Researcher: The target is a leucine-rich repeat domain-containing protein from Chloroflexota.

Target sequence: MNEQRNRRIVTSYPIEILIKPTNQMDSDWVKLGNGPGFFDIPADMVAEISIKNLKDETIKVLIEEIQDVDGLFSFNLSENRNVGNKGMRFIPLLTQISHLNLSACGLNDYGIDPIIKMRNIRYLDLSYCTRLTDLSIKKLGEMRRLEEIYLRGIPKISHAALRKIERRDLIIRR

Starting binder sequence: HRRSEREEKIEQAFELIDYIFYLLDRFRRNGGFDDDDDGPFDDDDDNDNIRAEIADLLAAIAELLR

Predicted structure:
């Protein structure tokens, strides 16, 4: 039985939607459009959704709008300082994403707990999340499928903690 | 290349400063302090968040260098 998965984004939010071919993952993202509205991710492509100026309540609604969208590969929440620990609890509903950018979000060490349960995440950016400590680094070591992590500008993280999670199949970018 | 904890803190401070420069540039491109009150535009919210983020980043730098 062939079933088409849902590839339509329907959103009330002013997201930016970027796409690229699945067979050209090295290529630059190309803009598909901006919400609000509806947009179809072409069959041979993956998408990144990005948006700024959310908070815990609005990210919940956005995630509910997009959680079943096939082709969503990357979720970029950079510079969402008002999305904190509460908002992080909804992100695991996006079981399809592989890349997650949480740079400059408002989470602390407890906000990591929902994120480490996301088994498909291979790229994670936590840069400028200045409330994270070595406790978060210890927890991130549990993400055995993680391939690349960005940890720039986090003053409470020590080199010693980073050395404890080093492995050959993980790129740590400071 | 191993880095001392002290060298790591200095590099983190530079990273925070670079991010502040990026935010200041965006703040200026958004109109900076020359907001006219002509409606609920996303640029106004963006600049409010930018100012708050810069304040938090400056506090983080100060804490890092204590």
């Amino acid at each position: 039985m062939n079933e088409q998965r849902n590839r339509r984004i329907v959103t009330s939010y002013p997201i930016e939607i970027l796409i690229k071919p699945t067979n050209q993952m090295d290529s630059d993202w190309v803009k598909l459009g901006n919400g609000p509205g509806f947009f179809d991710i072409p069959a041979d492509m993956v998408a990144e959704i990005s948006i700024k100026n959310l908070k815990d309540e609005t990210i919940k609604v956005l995630i509910e709008e997009i959680q079943d969208v096939d082709g969503l590969f990357s979720f970029n929440l950079s510079e969402n300082r008002n999305v904190g620990n509460k908002g992080m609890r909804f992100i695991p509903l996006l079981t399809q994403i592989s890349h997650l950018n949480l740079s400059a979000c408002g989470l602390n060490d407890y906000g990591i707990d929902p994120i480490i349960k996301m088994r498909n995440i291979r790229y994670l950016d936590l840069s400028y999340c200045t409330r994270l400590t070595d406790l978060s680094i210890k927890k991130l070591g549990e993400m055995r499928r993680l391939e690349e992590i960005y940890l720039r500008g986090i003053p409470k993280i020590s080199h010693a903690a980073l050395r404890k999670i080093e492995r050959r199949d993980l790129i740590i970018r400071r | 290349h191993r880095r001392s904890e002290r060298e790591e803190k200095i590099e983190q401070a530079f990273e925070l400063i670079d991010y502040i420069f990026y935010l200041l540039d965006r703040f200026r491109r958004n109109g900076g302090f020359d907001d006219d009150d002509d409606g609920p535009f996303d640029d106004d919210d963006d600049n409010d968040n930018i100012r708050a983020e810069i304040a938090d980043l400056l506090a983080a730098i100060a804490e890092l260098l204590r």

Modeller: Every structure and binding outcome here comes from prediction, not measurement.

Researcher: How would Leu23Asn/Glu53Phe change the interaction? The binder's Leu23 only grazes the target's Glu79, while its Glu53 rests against the target's Arg81 in a salt bridge.

Modeller: It is predicted to weaken it, so the starting design stays. The variant has no reliable bound structure to inspect. A bulky ring may fit poorly beside Arg81, or asparagine may unsettle the binder's first helix.

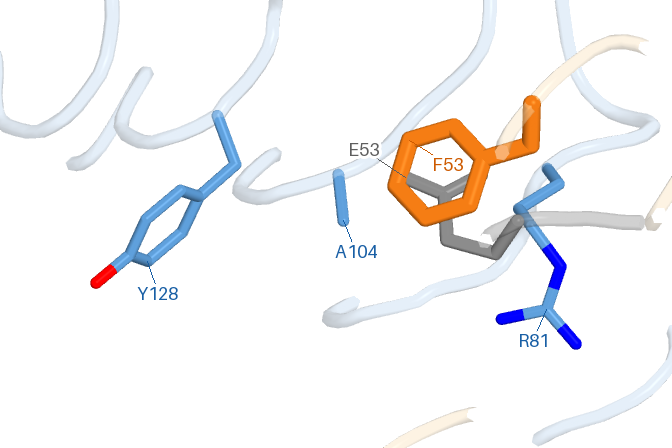
Glu53Phe near the target's Arg81, Ala104 and Tyr128, with the old side chain gray, the new one orange and target residues blue. Dashes in these pictures mark polar contacts in a single prediction; the text goes by what most predictions agree on, which may be fewer bonds.

Researcher: Is the Asp45Asn variant predicted to bind more tightly or more loosely than the starting design? Asp45, in a binder loop, just brushes the target's Asn53.

Modeller: Neither; predicted binding is about the same, and the swap is left out. Asparagine brushes Asn53 just as lightly, so the charge here seems to matter little.

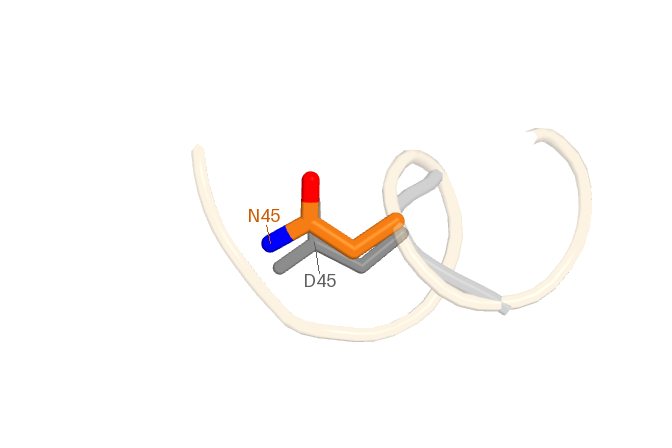
Asp45Asn, with no target residue close enough to draw.

Researcher: Does predicted binding survive Ala60Met intact? Ala60, in the binder's second helix, has no lasting contact with the target.

Modeller: No, it is predicted to weaken, so alanine stays. The binder cannot be placed with confidence. Possibly there is too little room here for a long side chain.

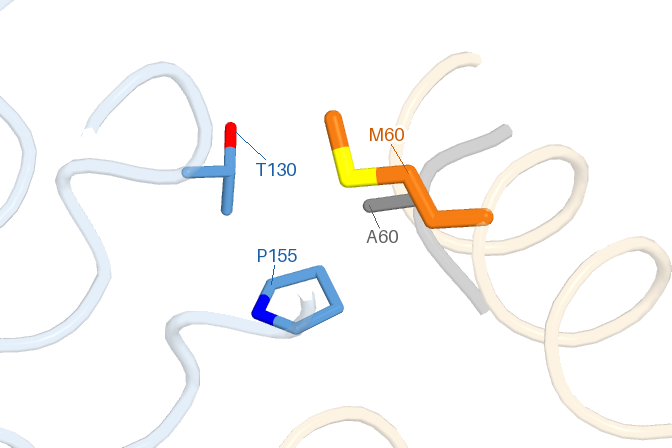
Ala60Met beside the target's Thr130 and Pro155.

Researcher: Would you expect Arg3Lys/Leu16Tyr to help the binder engage? Its Arg3 is a loop residue without a stable target partner, and its Leu16, in the first helix, lies against the target's Gly153.

Modeller: No, it is expected to hinder engagement severely, and both swaps are dropped. No dependable pose emerges. I suspect the tyrosine ring is too bulky against the target's backbone, since the other swap is mild, but their effects aren't separated.

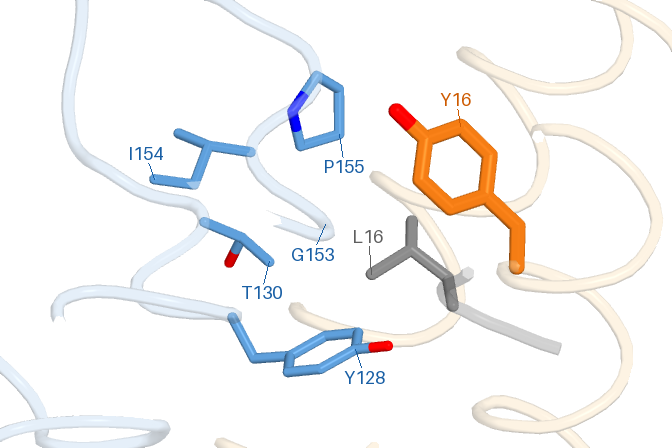
Leu16Tyr among the target's Tyr128, Thr130, Gly153, Ile154 and Pro155.

Researcher: Tighter or looser predicted binding after Glu15Gln? Glu15, in the binder's first helix, leans on the target's Arg152 and forms a salt bridge with it.

Modeller: Much tighter in the prediction, making this the best design so far. Gln15 still leans on Arg152 but trades the salt bridge for a hydrogen bond to the backbone of the target's Gly153. The binder's Gln12 also gains contact with the target's Arg174. An amide can donate a hydrogen bond to a backbone carbonyl, which a charged carboxylate cannot, and that probably suits this site better.

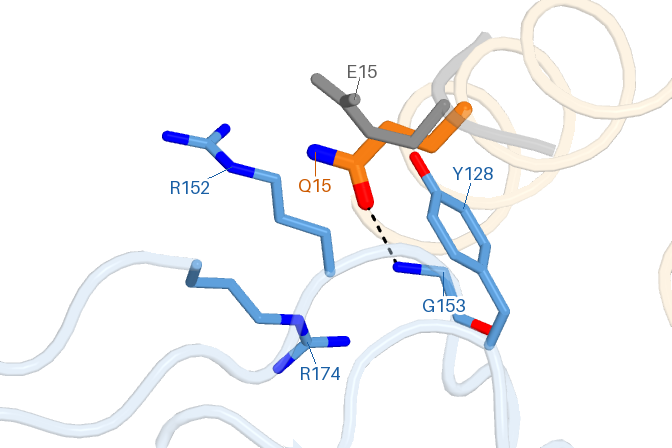
Glu15Gln with the target's Tyr128, Arg152, Gly153 and Arg174.

Researcher: Give me a call on adding Leu16Met/Asp46Asn: keep, cut or indifferent? The binder's Leu16 now touches the target's Gly153 and Pro155, and its Asp46, in the second helix, hydrogen-bonds to the target's Asn53.

Modeller: Cut; predicted binding worsens. Both new residues keep those contacts, though the binder's Glu8 loses touch with the target's His159. The contacts don't reveal which swap is responsible, or why.

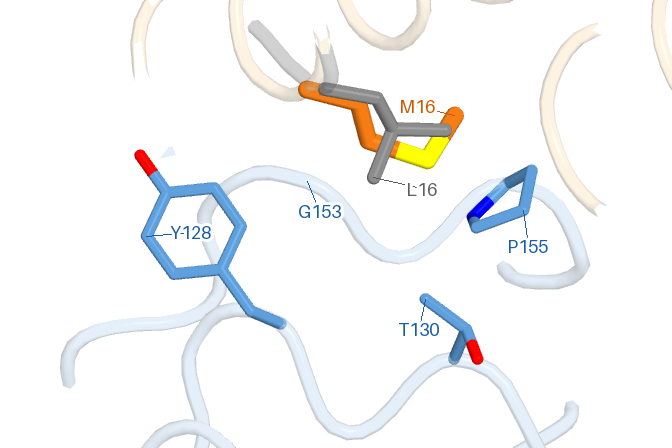
Leu16Met near the target's Tyr128, Thr130, Gly153 and Pro155.

Researcher: How would Gln12Met/Glu53Trp change the interaction? The binder's Gln12 touches the target's Pro155 and Arg174, and hydrogen-bonds to Arg174 and the backbone of Gly153 and Ile154. The binder's Glu53 still lies against the target's Arg81 in a salt bridge.

Modeller: It is predicted to weaken it greatly, so neither swap stays. Met12 touches the target's Gly153, Ile154 and Pro155 without hydrogen bonds, and Trp53 covers the target's Glu79, Arg81 and Ala104. The binder's Tyr19 gains a hydrogen bond to Glu79, but its Asp46 and Asn49 lose theirs to the target's Asn53, and its Arg26 stops resting on the target's Lys52. The large tryptophan may push that end of the interface out of place, though methionine could contribute too.

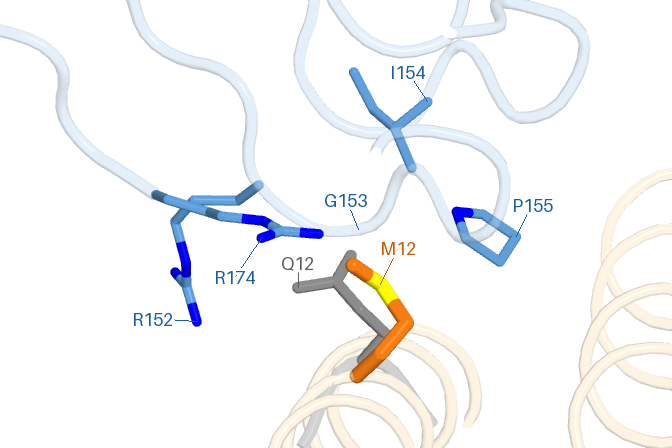
Gln12Met with the target's Arg152, Gly153, Ile154, Pro155 and Arg174.

Researcher: Is the Arg26Lys variant expected to bind more tightly or more loosely than the best design so far? Arg26, in the binder's first helix, forms a salt bridge with the target's Glu79 and rests on the target's Lys52 despite their like charges.

Modeller: More loosely, as modelled, so arginine stays. Lys26 keeps the salt bridge but leaves Lys52. The binder also loses Glu8's contact with the target's His159 and Asp46's hydrogen bond to the target's Asn53. Positive charge alone seems insufficient; arginine's broad, flat tip may help seat the helix.

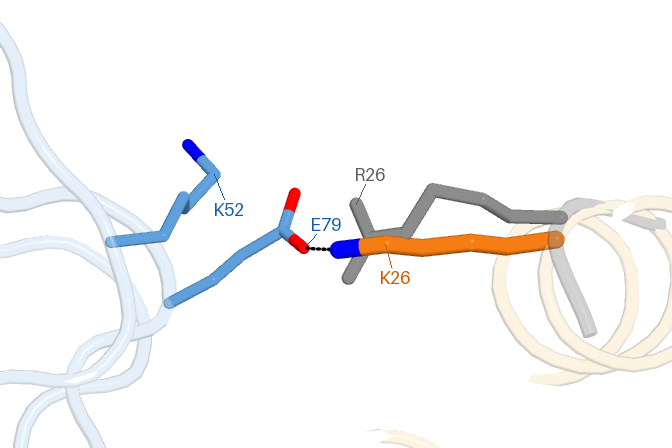
Arg26Lys beside the target's Lys52 and Glu79.

Researcher: Does modelled binding survive Ala60Gly intact? In the best design so far, Ala60 just skims the target's Thr130.

Modeller: No, computed binding weakens, and the swap is dropped. Gly60 skims the target's Pro155 instead. The binder's Asp56 gains a salt bridge to the target's Arg131, but its Arg26 no longer rests on the target's Lys52, and its Asp46 loses the hydrogen bond to the target's Asn53. Glycine may loosen the helix. With methionine also faring worse, this position seems to suit a small, helix-forming residue.

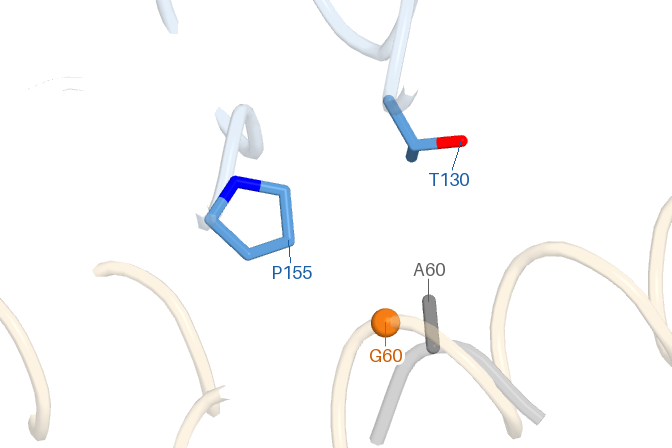
Ala60Gly beside the target's Thr130 and Pro155.

Researcher: Would you expect Gln12Thr/Leu16Met to help? The binder's Gln12 has its hydrogen bonds to the target's Gly153, Ile154 and Arg174, and touches Pro155 and Arg174. The binder's Leu16 lies against Gly153 and Pro155.

Modeller: Yes, it is predicted to help, and this becomes the best design so far. Thr12 and Met16 both sit against the target's Gly153 and Pro155. Glutamine's hydrogen bonds are gone, so they appear dispensable. A compact threonine next to a flexible methionine may fit this target loop more closely, though the gain belongs to the pair.

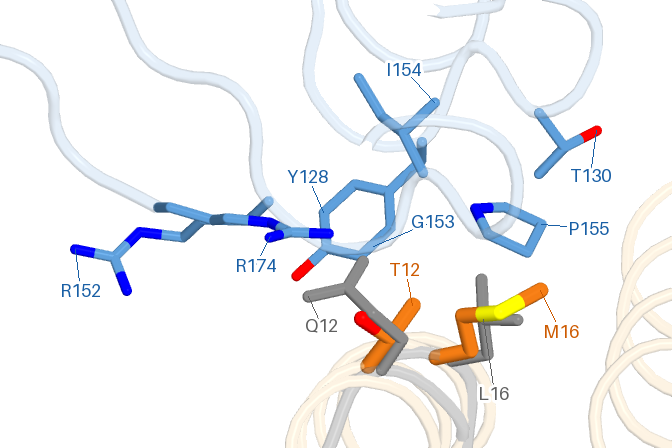
Gln12Thr/Leu16Met with target residues including Arg152, Gly153, Ile154, Pro155 and Arg174.

Researcher: Tighter or looser computed binding after Met16Leu/Phe41Asp? The binder's Met16 touches the target's Gly153 and Pro155, while its loop residue Phe41 makes no consistent target contact.

Modeller: Neither, really, in the prediction, so Met16 and Phe41 remain. Leu16 touches Gly153 but not Pro155, and Asp41 finds no partner. This hints that threonine supplied much of the previous gain, although the accompanying loop swap leaves some doubt.

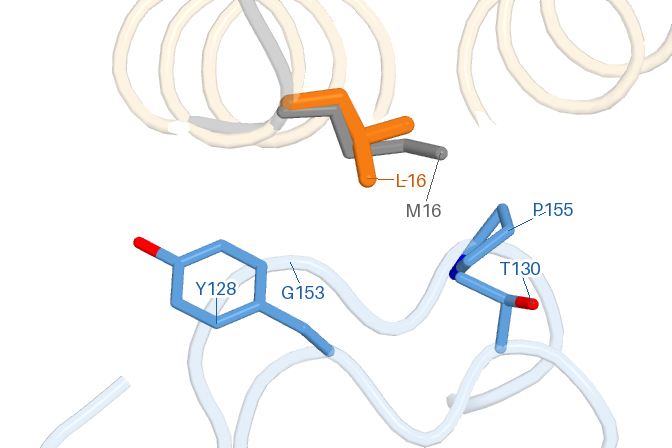
Met16Leu near the target's Tyr128, Thr130, Gly153 and Pro155.

Researcher: Keep, cut or indifferent on Asp38Glu/Glu53Ile? The binder's Asp38 sits in a loop with no regular target contact, and its Glu53 forms the salt bridge with the target's Arg81.

Modeller: Indifferent; predicted binding is flat, and neither is adopted. Glu38 stays unengaged, while Ile53 nestles against the target's Glu79, Arg81 and Ala104. Glu79 changes binder partners: it loses Tyr22, gains contact and a hydrogen bond with Tyr19, and bonds through its backbone to Asn49. These new contacts may offset the lost salt bridge.

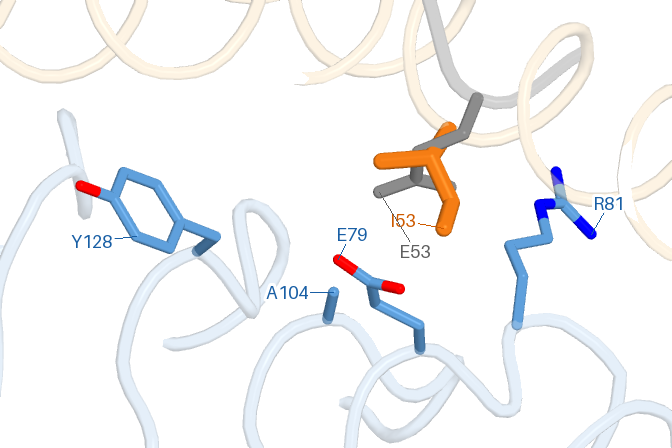
Glu53Ile among the target's Glu79, Arg81, Ala104 and Tyr128.

Researcher: How would Arg66Ala change the interaction? Arg66 ends the binder and has no persistent contact with the target.

Modeller: It likely wouldn't change it, going by the prediction, so Arg66 stays. Alanine has no such contact either, which fits a position outside the interface.

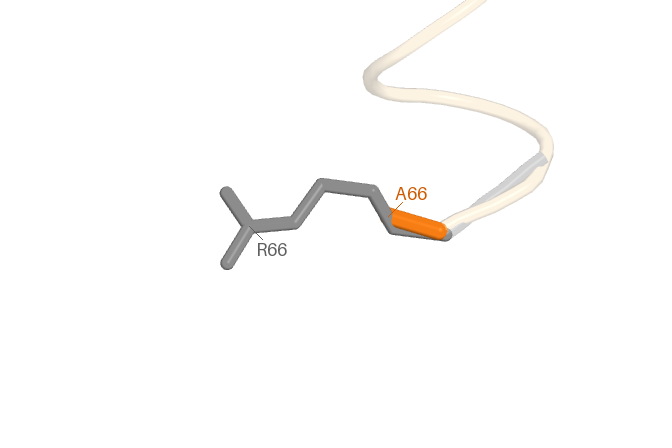
Arg66Ala, with no target residue near enough to show.

Researcher: Is the Arg3Gln/Asp46Arg variant predicted to bind more tightly or more loosely than the best design so far? The binder's Arg3 has no stable target partner, while its Asp46 touches and hydrogen-bonds to the target's Asn53.

Modeller: Neither; it is predicted to bind about as well, and isn't carried forward. Gln3 remains unengaged, and Arg46 only grazes Asn53. Losing that hydrogen bond and reversing the charge apparently cost little, perhaps because the site lies at the edge of the interface.

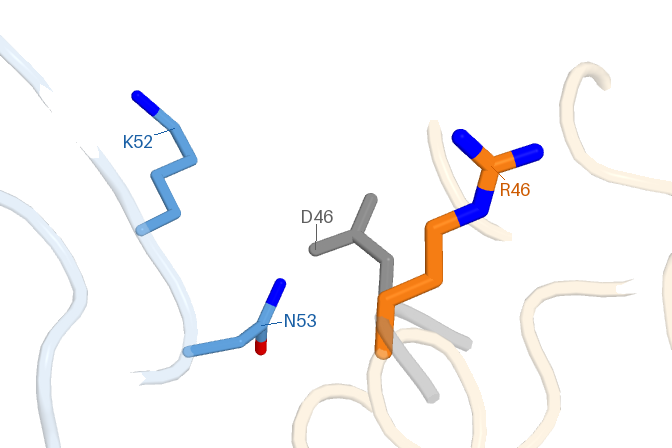
Asp46Arg near the target's Lys52 and Asn53.

Researcher: Does predicted binding survive Ala52Asp/Glu53Ile intact? In the binder's second helix, Ala52 brushes the target's Arg81 and Glu53 pairs with its charge.

Modeller: Yes, intact but no better, as modelled, so neither swap is taken up. Asp52 rests against Arg81 without a salt bridge, and Ile53 again meets the target's Glu79, Arg81 and Ala104. Glu79 again switches from the binder's Tyr22 to its Tyr19. The binder's Leu57 reaches the target's Tyr128, while its Arg26 slips off the target's Lys52. Gains and losses seem to balance.

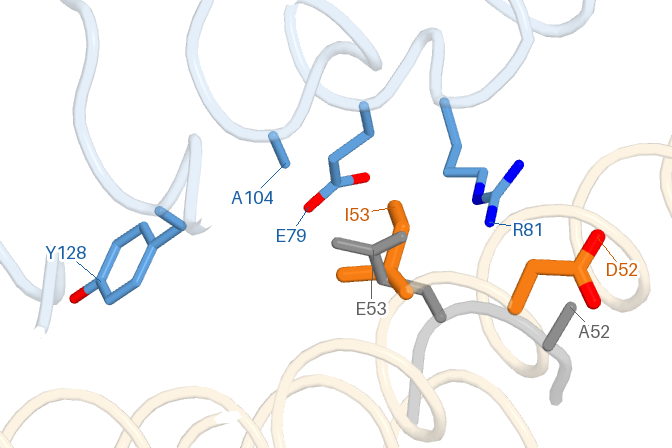
Ala52Asp/Glu53Ile with the target's Glu79, Arg81, Ala104 and Tyr128.

Researcher: Would you expect Asp42Ala to help the binder engage? Asp42 lies in a binder loop without lasting target contact.

Modeller: No, predicted engagement seems unaffected, and Asp42 stays. Alanine finds no partner either, so this side chain probably contributes little to the interface.

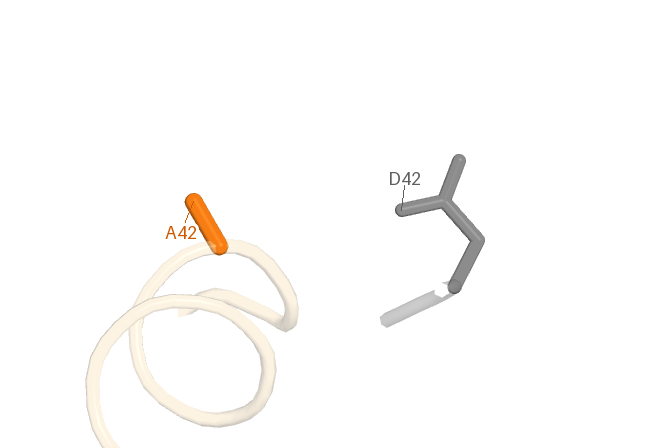
Asp42Ala, with the old binder laid onto the new pose and no target residue close enough to draw.

Researcher: Tighter or looser modelled binding after Glu8Arg/Gln15Ile? Glu8, in the binder's first helix, touches the target's His159 and forms a salt bridge with the target's Arg174. The binder's Gln15 leans on the target's Arg152 and hydrogen-bonds to the Gly153 backbone.

Modeller: Far looser in the prediction, so both are dropped. There is no trustworthy pose to read contacts from. Arg8 might repel the target's Arg174, and isoleucine's side chain cannot make glutamine's hydrogen bond. Either or both could explain the loss.

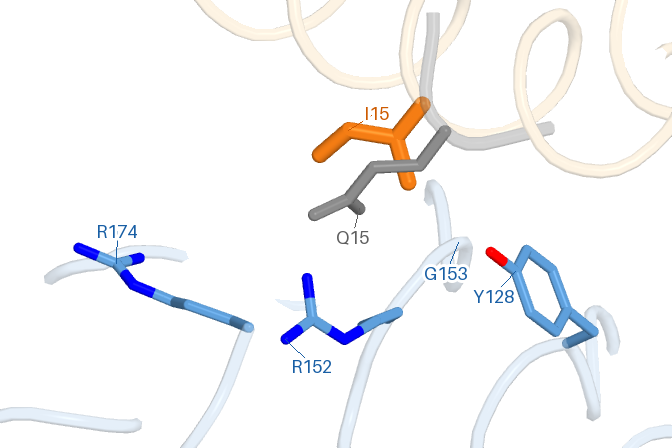
Gln15Ile near the target's Tyr128, Arg152, Gly153 and Arg174.

Researcher: Which design is best overall?

Modeller: The one carrying Gln12Thr/Glu15Gln/Leu16Met. It is predicted to bind far better than the starting design, and its interface is modelled with confidence.

Final binder sequence: HRRSEREEKIETAFQMIDYIFYLLDRFRRNGGFDDDDDGPFDDDDDNDNIRAEIADLLAAIAELLR

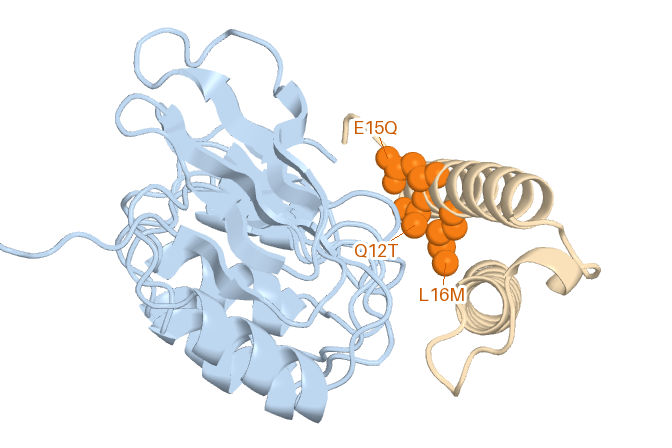
The whole final complex, with the target pale blue, the binder pale orange and the side chains changed by Gln12Thr/Glu15Gln/Leu16Met as orange spheres.

Researcher: What does this target want from a binder?

Modeller: The predictions favor a first helix that fits closely along the target's loop from Arg152 to Pro155. The clearest preference is at binder position 15, for a neutral amide that hydrogen-bonds to the target's Gly153 backbone. Beside it, they favor compact threonine at 12 together with methionine at 16, where leucine seems to serve about as well. On the same helix, Glu8 pairs with the target's Arg174, Tyr19 lies against the target's Ala104 and Tyr128, and Tyr22 and Arg26 hold the target's Glu79. Arginine is favored over lysine at 26.

On the binder's second helix, Asn49 hydrogen-bonds to the target's Asn53 and Asn82, Glu53 and Asp56 pair with the target's Arg81, and Leu64 meets the target's Pro155. Isoleucine appears tolerated at 53, as does arginine at 46, and the binder's loops offer no evident gain. Positions 19, 22, 49, 56 and 64 are never varied, so their roles rest on modelled contacts alone.

The predictions argue against methionine or glycine at binder position 60. Less certainly, because these swaps come in pairs, they also disfavor aromatic rings at 16 or 53, arginine at 8, methionine at 12, isoleucine at 15, and asparagine at 23 or 46.